A minibinder for an IrrE N-terminal-like domain

A glutamate flanked by histidines, in the HEXXH pattern familiar from zinc metallopeptidases, marked the site on the target, an IrrE N-terminal-like domain-containing protein. All structures and binding effects described here were computed, and none was measured.

Target sequence: MKINVCGVNYEVLQLDEVDNDPSCLGLCVYEKSLIQIKKGISIERKKQTLIHELLHAMLYEAGYYEHDENQVDNLSVVLNQVISQNDIKATLKEIE

Starting binder, 64 residues: MAIEREWWEDLDGFKVRILKMDDGYFYAYIYRPDGTPVLRYYFDPDSTEEDVRRVVRRAVRRLQ

The two are predicted to dock like this:
């Protein structure tokens, strides 16, 4: 599947083994706009991992190359909740 | 979640930042010598520091 970030299409792949190594749960390849996620984890863990990687991609595409992992972890949990519990697109259309 | 350990390594000119979180997870960031991020890894909590180093060294070799 794909996620567009500032005009860049990140491809998201679910794989039996990420980077051909059982120790890897996820990988972001910034130069290829590629995110790999391990299939064998729970759906909720996959969703949280994807939102986490999305925040890193957003920071990268905005030109921020140093990421505070504690801040990203905390923000990604909040972002996941906001997106999961709300229809953001519909809400924004209501403002006008 | 808090960072339990964080350290940097230089691998063939690439800068590697390794984080261990207090819940057992490792992260690794690989930067080109110019500071541009290239790869970001997320590891299984059962992974050891040796697993992380193996993956990171292999990744740096592929980037050359």
């Amino acid at each position: 599947m794909k996620i567009n970030v500032c005009g860049v299409n990140y491809e998201v792949l679910q794989l039996d083994e990420v980077d051909n190594d059982p120790s890897c749960l996820g990988l972001c390849v910034y130069e290829k706009s590629l995110i790999q996620i391990k299939k064998g984890i729970s759906i909720e863990r996959k969703k949280q991992t994807l939102i986490h990687e999305l925040l890193h991609a957003m920071l990268y595409e905005a030109g921020y190359y140093e990421h505070d992992e504690n801040q990203v972890d905390n923000l990604s949990v909040v972002l996941n909740q906001v997106i999961s519990q709300n229809d953001i697109k519909a809400t924004l259309k209501e403002i006008e | 979640m808090a960072i339990e350990r964080e350290w940097w390594e230089d691998l063939d000119g690439f800068k590697v930042r390794i984080l261990k979180m207090d819940d057992g997870y490792f992260y690794a960031y690989i930067y080109r010598p110019d500071g541009t991020p290239v790869l970001r890894y997320y590891f299984d909590p059962d992974s050891t520091e040796e697993d992380v180093r193996r993956v990171v060294r292999r990744a740096v070799r592929r980037l050359q």

That glutamate, target E53, shared a helix with H52 and H56. The binder's fourth strand paired with the neighbouring target strand around L25 to V29, its third strand faced target H52, H56 and E69, and its helix lay against target loop D19 to C24. Edits always refer to the binder.

Trial 1. Y27N + F43V was predicted to be harmful. On the third strand, Y27 had rested against target H52 and E69, whereas asparagine only grazed E69. On the fourth, valine kept target S23 but lost C24. Smaller side chains probably covered the surface less well, and the starting design remained the current lead.

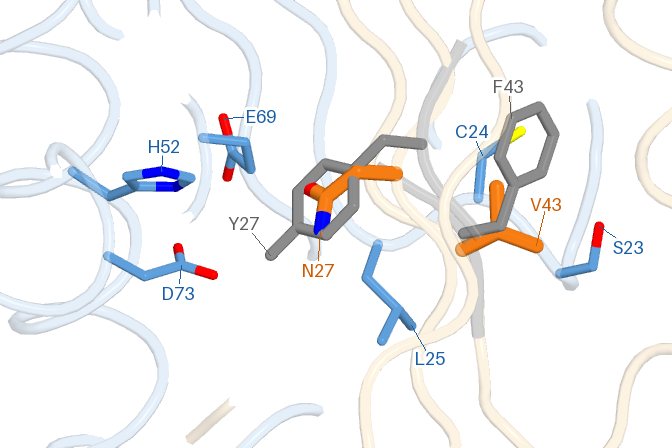
Y27N + F43V near target S23, C24, H52 and E69, with old side chains gray, new ones orange and target residues blue. In every panel, a dashed line is a polar contact in that particular model; the discussion ignores those that don't recur across predictions.

Trial 2. With Y41F + R54E, predicted binding was weaker. The fourth-strand ring still lay against target D19, C24 and L27 but lacked the hydroxyl that had bonded to D19. Reversing the charge on the binder's helix broke a salt bridge to target D21. Either loss along this acidic loop could have mattered.

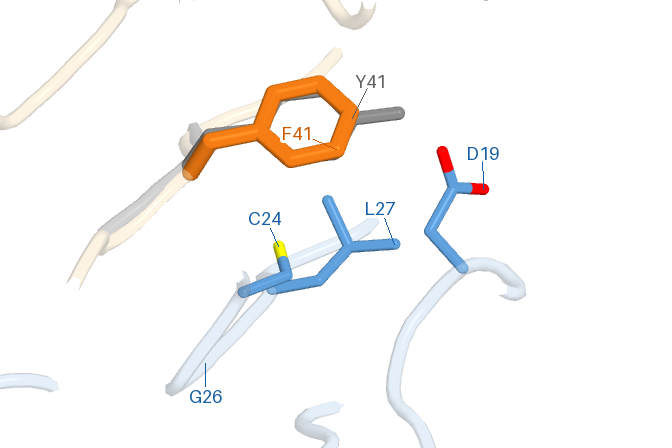
Y41F beside target D19, C24 and L27.

Trial 3. L39E + S47A left predicted binding essentially unchanged. Glutamate on the fourth strand touched target V29 but no longer L27, and alanine in the following loop gave up a hydrogen bond to the backbone of target S23. Both contacts appeared dispensable, and the current lead stood.

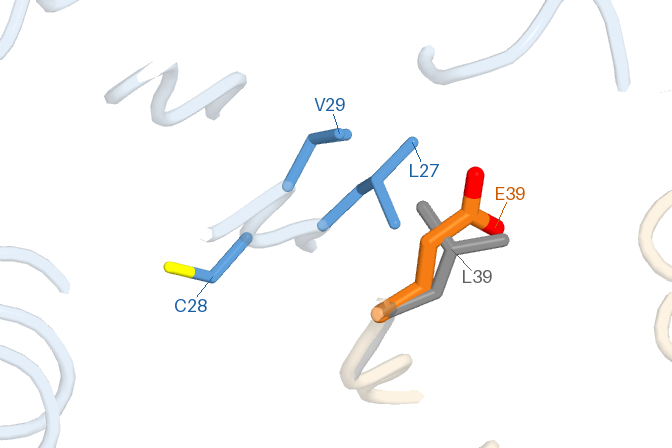
L39E beside target L27 and V29.

Trial 4. T36R + P37L made predicted binding much stronger. In the loop before the fourth strand, arginine hydrogen-bonded to target Y65, which threonine had only brushed. Leucine retained proline's contacts with target Y30, Y60 and Y65 and added a backbone hydrogen bond to Y60. Unlike proline, leucine has a backbone NH and a flexible nonpolar side chain, so the loop may have settled better among these tyrosines. The edits were carried forward together, their separate contributions unknown.

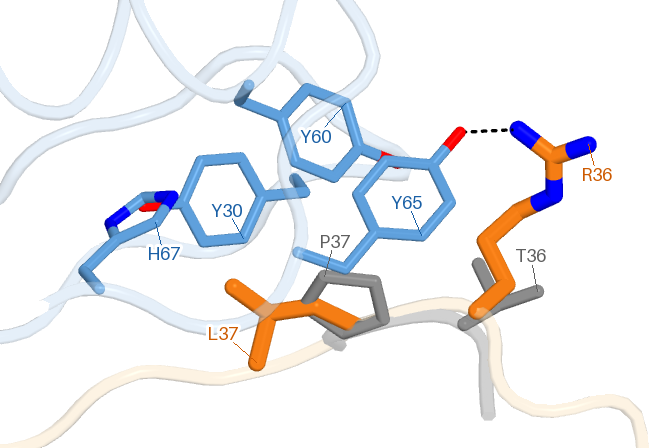
T36R + P37L among target Y30, Y60 and Y65.

Trial 5. Y27R + R40E greatly reduced predicted binding. R27 gained salt bridges to target E69 and D73. On the fourth strand, however, R40's salt bridge to target E53 gave way to a carboxylate close to both E53 and E69. Repulsion plausibly outweighed the gain.

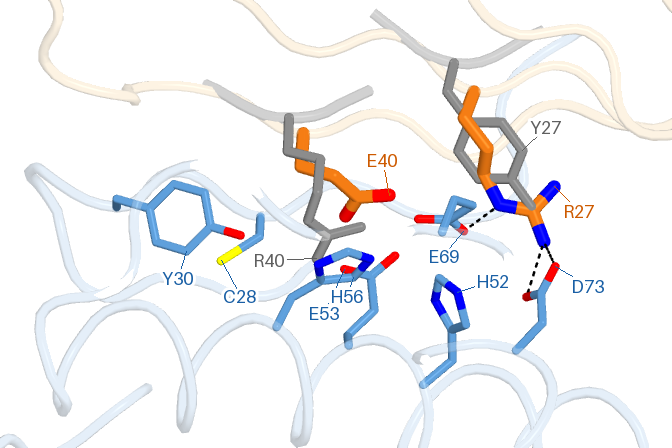
Y27R + R40E near target E53, E69 and D73.

Trial 6. L37M + V38W was predicted to be very harmful. Methionine touched target H67 in place of Y65, and the backbone bond to target Y60 disappeared, as did binder R36's bond to Y65. Tryptophan preserved the strand pairing and added a hydrogen bond to target E31. Either replacement may have unsettled the loop.

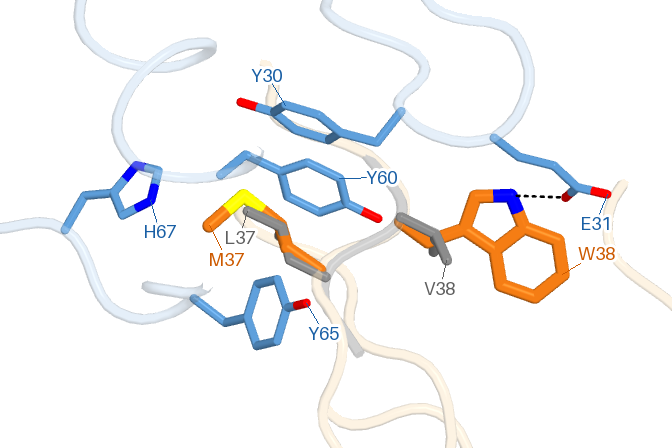
L37M + V38W near target Y30, E31, Y60 and Y65.

Trial 7. After L39F + D51S, predicted binding was weaker. Phenylalanine met target L27 and V29 as leucine had, and serine on the helix lost only a glancing contact with target S23. These changes explained little, although hydrogen bonds from binder L37 to target Y60 and from binder S47 to target S23 also vanished.

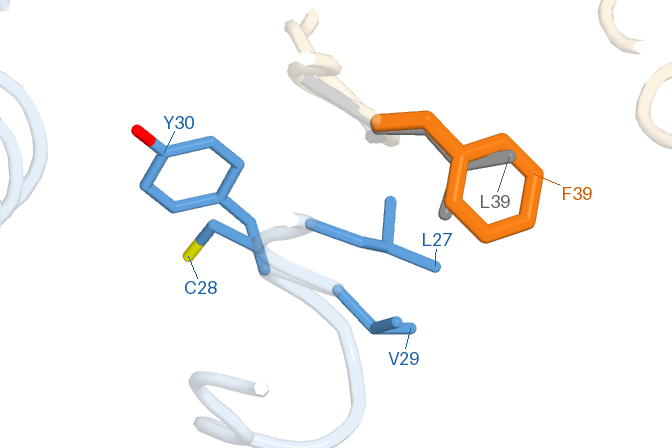
L39F beside target L27 and V29.

Trial 8. R40H + Y42A improved predicted binding. Histidine exchanged arginine's salt bridge to target E53 and hydrogen bond to Y30 for hydrogen bonds with target E53, H56 and E69, while lying against Y30 and H56. A compact ring able to donate and accept hydrogen bonds may have suited this polar cluster. Further along the strand, alanine lost tyrosine's packing against target L25 and G26 but kept the backbone pairing. Neither edit was tested alone, and both entered the current lead.

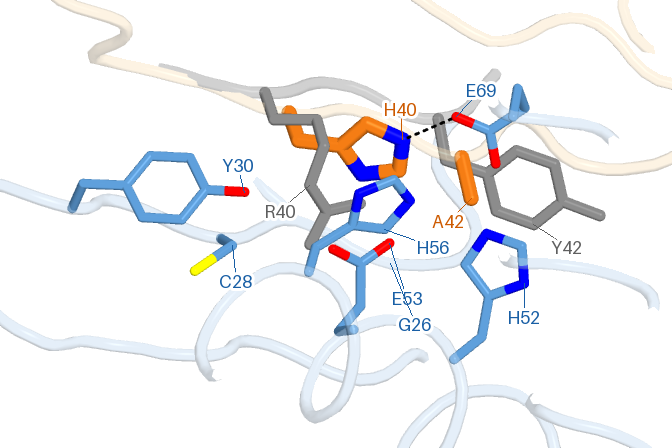
R40H + Y42A near target G26, E53, H56 and E69.

Trial 9. M1N + A2R was predicted to be harmless, though no advance. At the binder's N terminus, asparagine hydrogen-bonded to target D73, where methionine had packed, and its backbone bond moved from target N70 to N74. Arginine, like alanine, scarcely reached N70. Neither edit was kept.

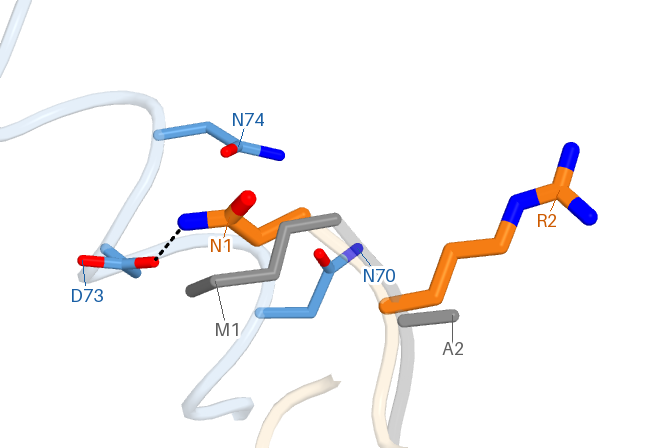
M1N + A2R near target N70, D73 and N74.

Trial 10. With Y27F + S47A, predicted binding stayed about the same, and the current lead remained. Phenylalanine preserved the packing against target H52 and E69, suggesting that the ring sufficed without its hydroxyl. Loss of the serine's bond to target S23 was again tolerated.

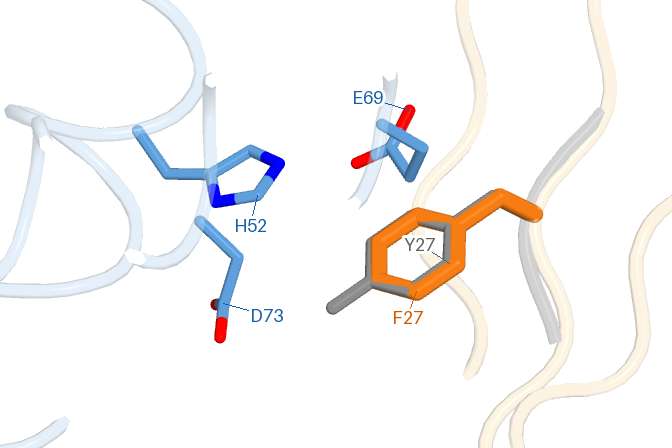
Y27F beside target H52 and E69.

Trial 11. V38M + H40Y reduced predicted binding. Methionine reproduced valine's contacts. Tyrosine hydrogen-bonded to target H52, H56 and E69 but merely pressed against E53. Binder Y27 also lost target H52, and binder R32 its salt bridge to target E31. The larger ring may have crowded the site, though methionine could have contributed.

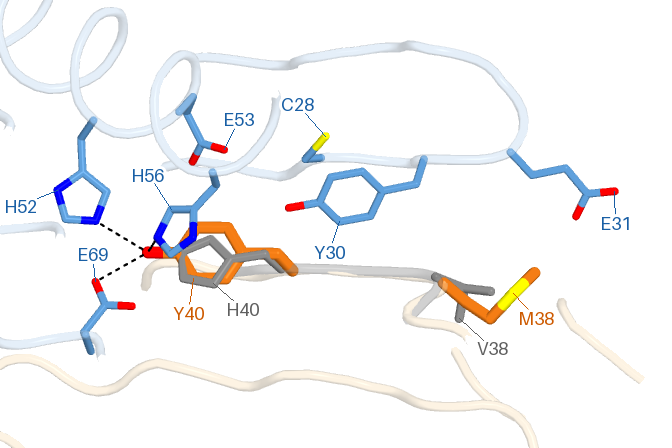
V38M + H40Y near target E31, H52, E53, H56 and E69.

Trial 12. Y25F + P45R had little effect on predicted binding and was not adopted. The third-strand ring lost its hydrogen bond to target R45, and the binder's new loop arginine came near that same positive residue, where proline had made no lasting contact. This edge of the interface seemed forgiving.

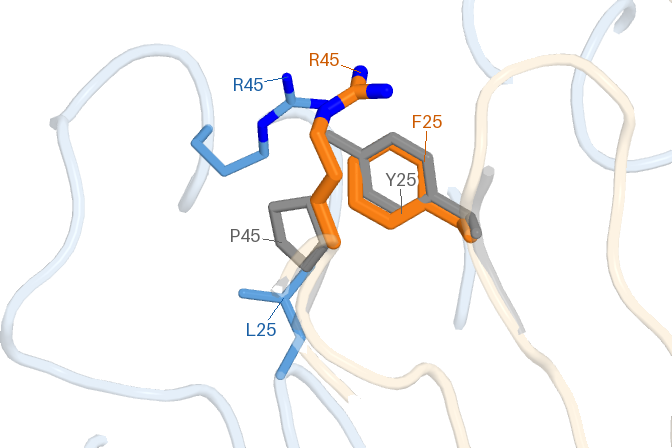
Y25F + P45R beside target L25 and R45.

Trial 13. F26W + D51S was predicted to be harmless, leaving the current lead in place. Neither ring at third-strand position 26 engaged the target, and serine gave up aspartate's packing against target S23. Tolerance of D51S pointed toward L39F as the likelier cause in trial 7, although the current lead had since changed.

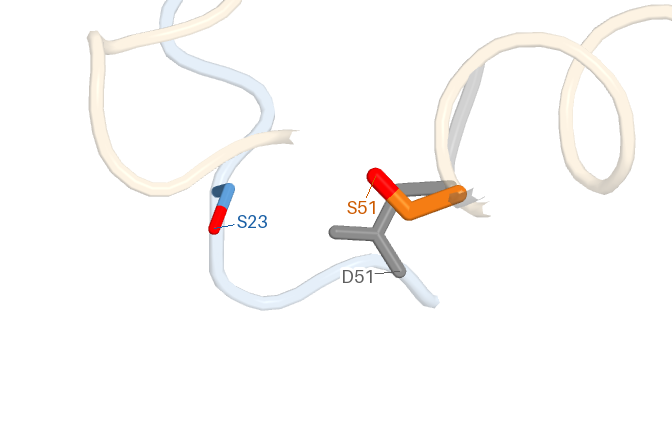
D51S near target S23.

Trial 14. Under Y31D + H40E, predicted binding was weaker. Aspartate on the third strand lost tyrosine's packing and hydrogen bond with target Y65, and binder R36 let go of Y65 too. Glutamate replaced histidine's hydrogen bonds with a negative charge beside target E53 and E69, echoing trial 5. Both changes were plausible causes.

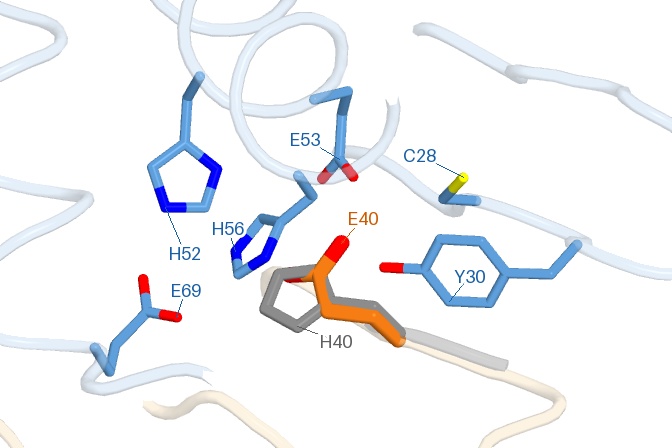
H40E among target E53, H56 and E69.

Trial 15. L37R + S47Y made predicted binding far weaker. Arginine formed hydrogen bonds to target H56 and H67 and a salt bridge to E69, but abandoned leucine's contacts with target Y60 and Y65. Tyrosine traded serine's hydrogen bond for packing against target P22 and S23. The new polar contacts probably could not replace a nonpolar fit among the target's tyrosines, though Y47 could not be excluded as a cause.

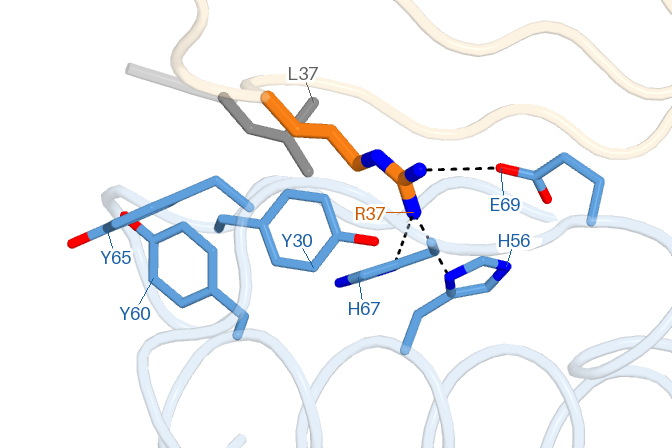
L37R near target Y30, Y60, Y65 and E69.

Trial 16. M1N + V38A left predicted binding largely unchanged and was not retained. Asparagine again hydrogen-bonded to target D73. Alanine lost valine's contact with target E31 but stayed paired with the backbone of Y30, suggesting that position 38 needed little side chain.

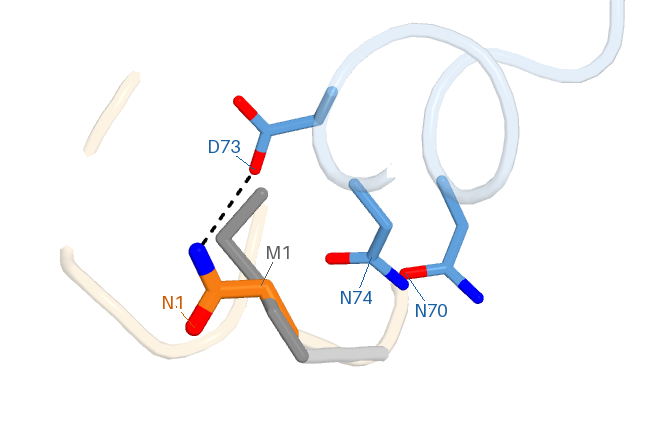
M1N beside target N70, D73 and N74.

Trial 17. R17V + S47A was predicted to be harmless but brought no gain. Valine on the second strand lost arginine's hydrogen bond to the backbone of target H67, and alanine again lost the bond to target S23. Neither appeared essential.

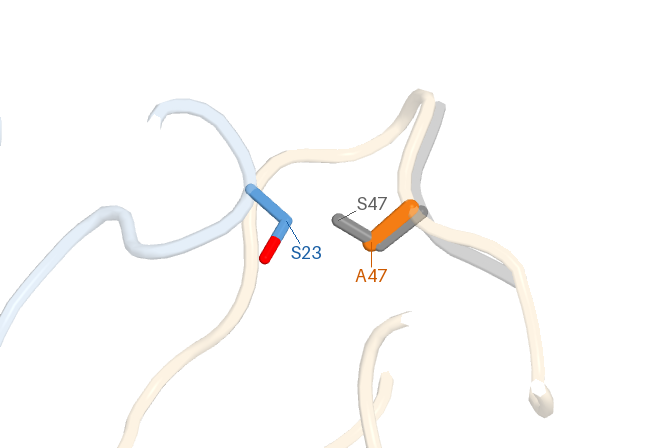
S47A beside target S23.

The best design overall was the one from trial 8, carrying T36R + P37L + R40H + Y42A. Its predicted binding was much stronger than that of the starting design, and its interface was modelled with confidence.

Final binder: MAIEREWWEDLDGFKVRILKMDDGYFYAYIYRPDGRLVLHYAFDPDSTEEDVRRVVRRAVRRLQ

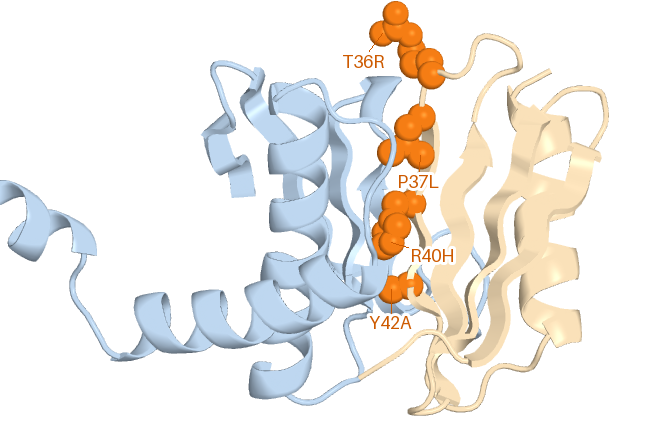
The final complex, with the target pale blue, the binder pale orange and side chains that differ from the start as orange spheres.

The predictions favored a binder whose fourth strand paired with the target through backbone bonds at positions 38, 40 and 42, with alanine sufficient at 38 and 42. At binder position 37 they favored leucine among target Y30, Y60 and Y65, supported by binder R36 and Y31 against Y65. At position 40 they favored histidine, hydrogen-bonded to target E53, H56 and E69. An aromatic ring at binder position 27 also appeared useful, as did hydrogen-bond donors and positive charges, such as binder Y41 and R54, facing target D19 and D21.

Because edits came in pairs, these preferences remained inferences. The clearest thing to avoid was a negative charge at binder position 40. The predictions also disfavored designs with tyrosine there, methionine or arginine at 37, or bulkier side chains at 38 and 39, while tolerating the substitutions tried at binder positions 1, 2, 17, 25, 26 and 45.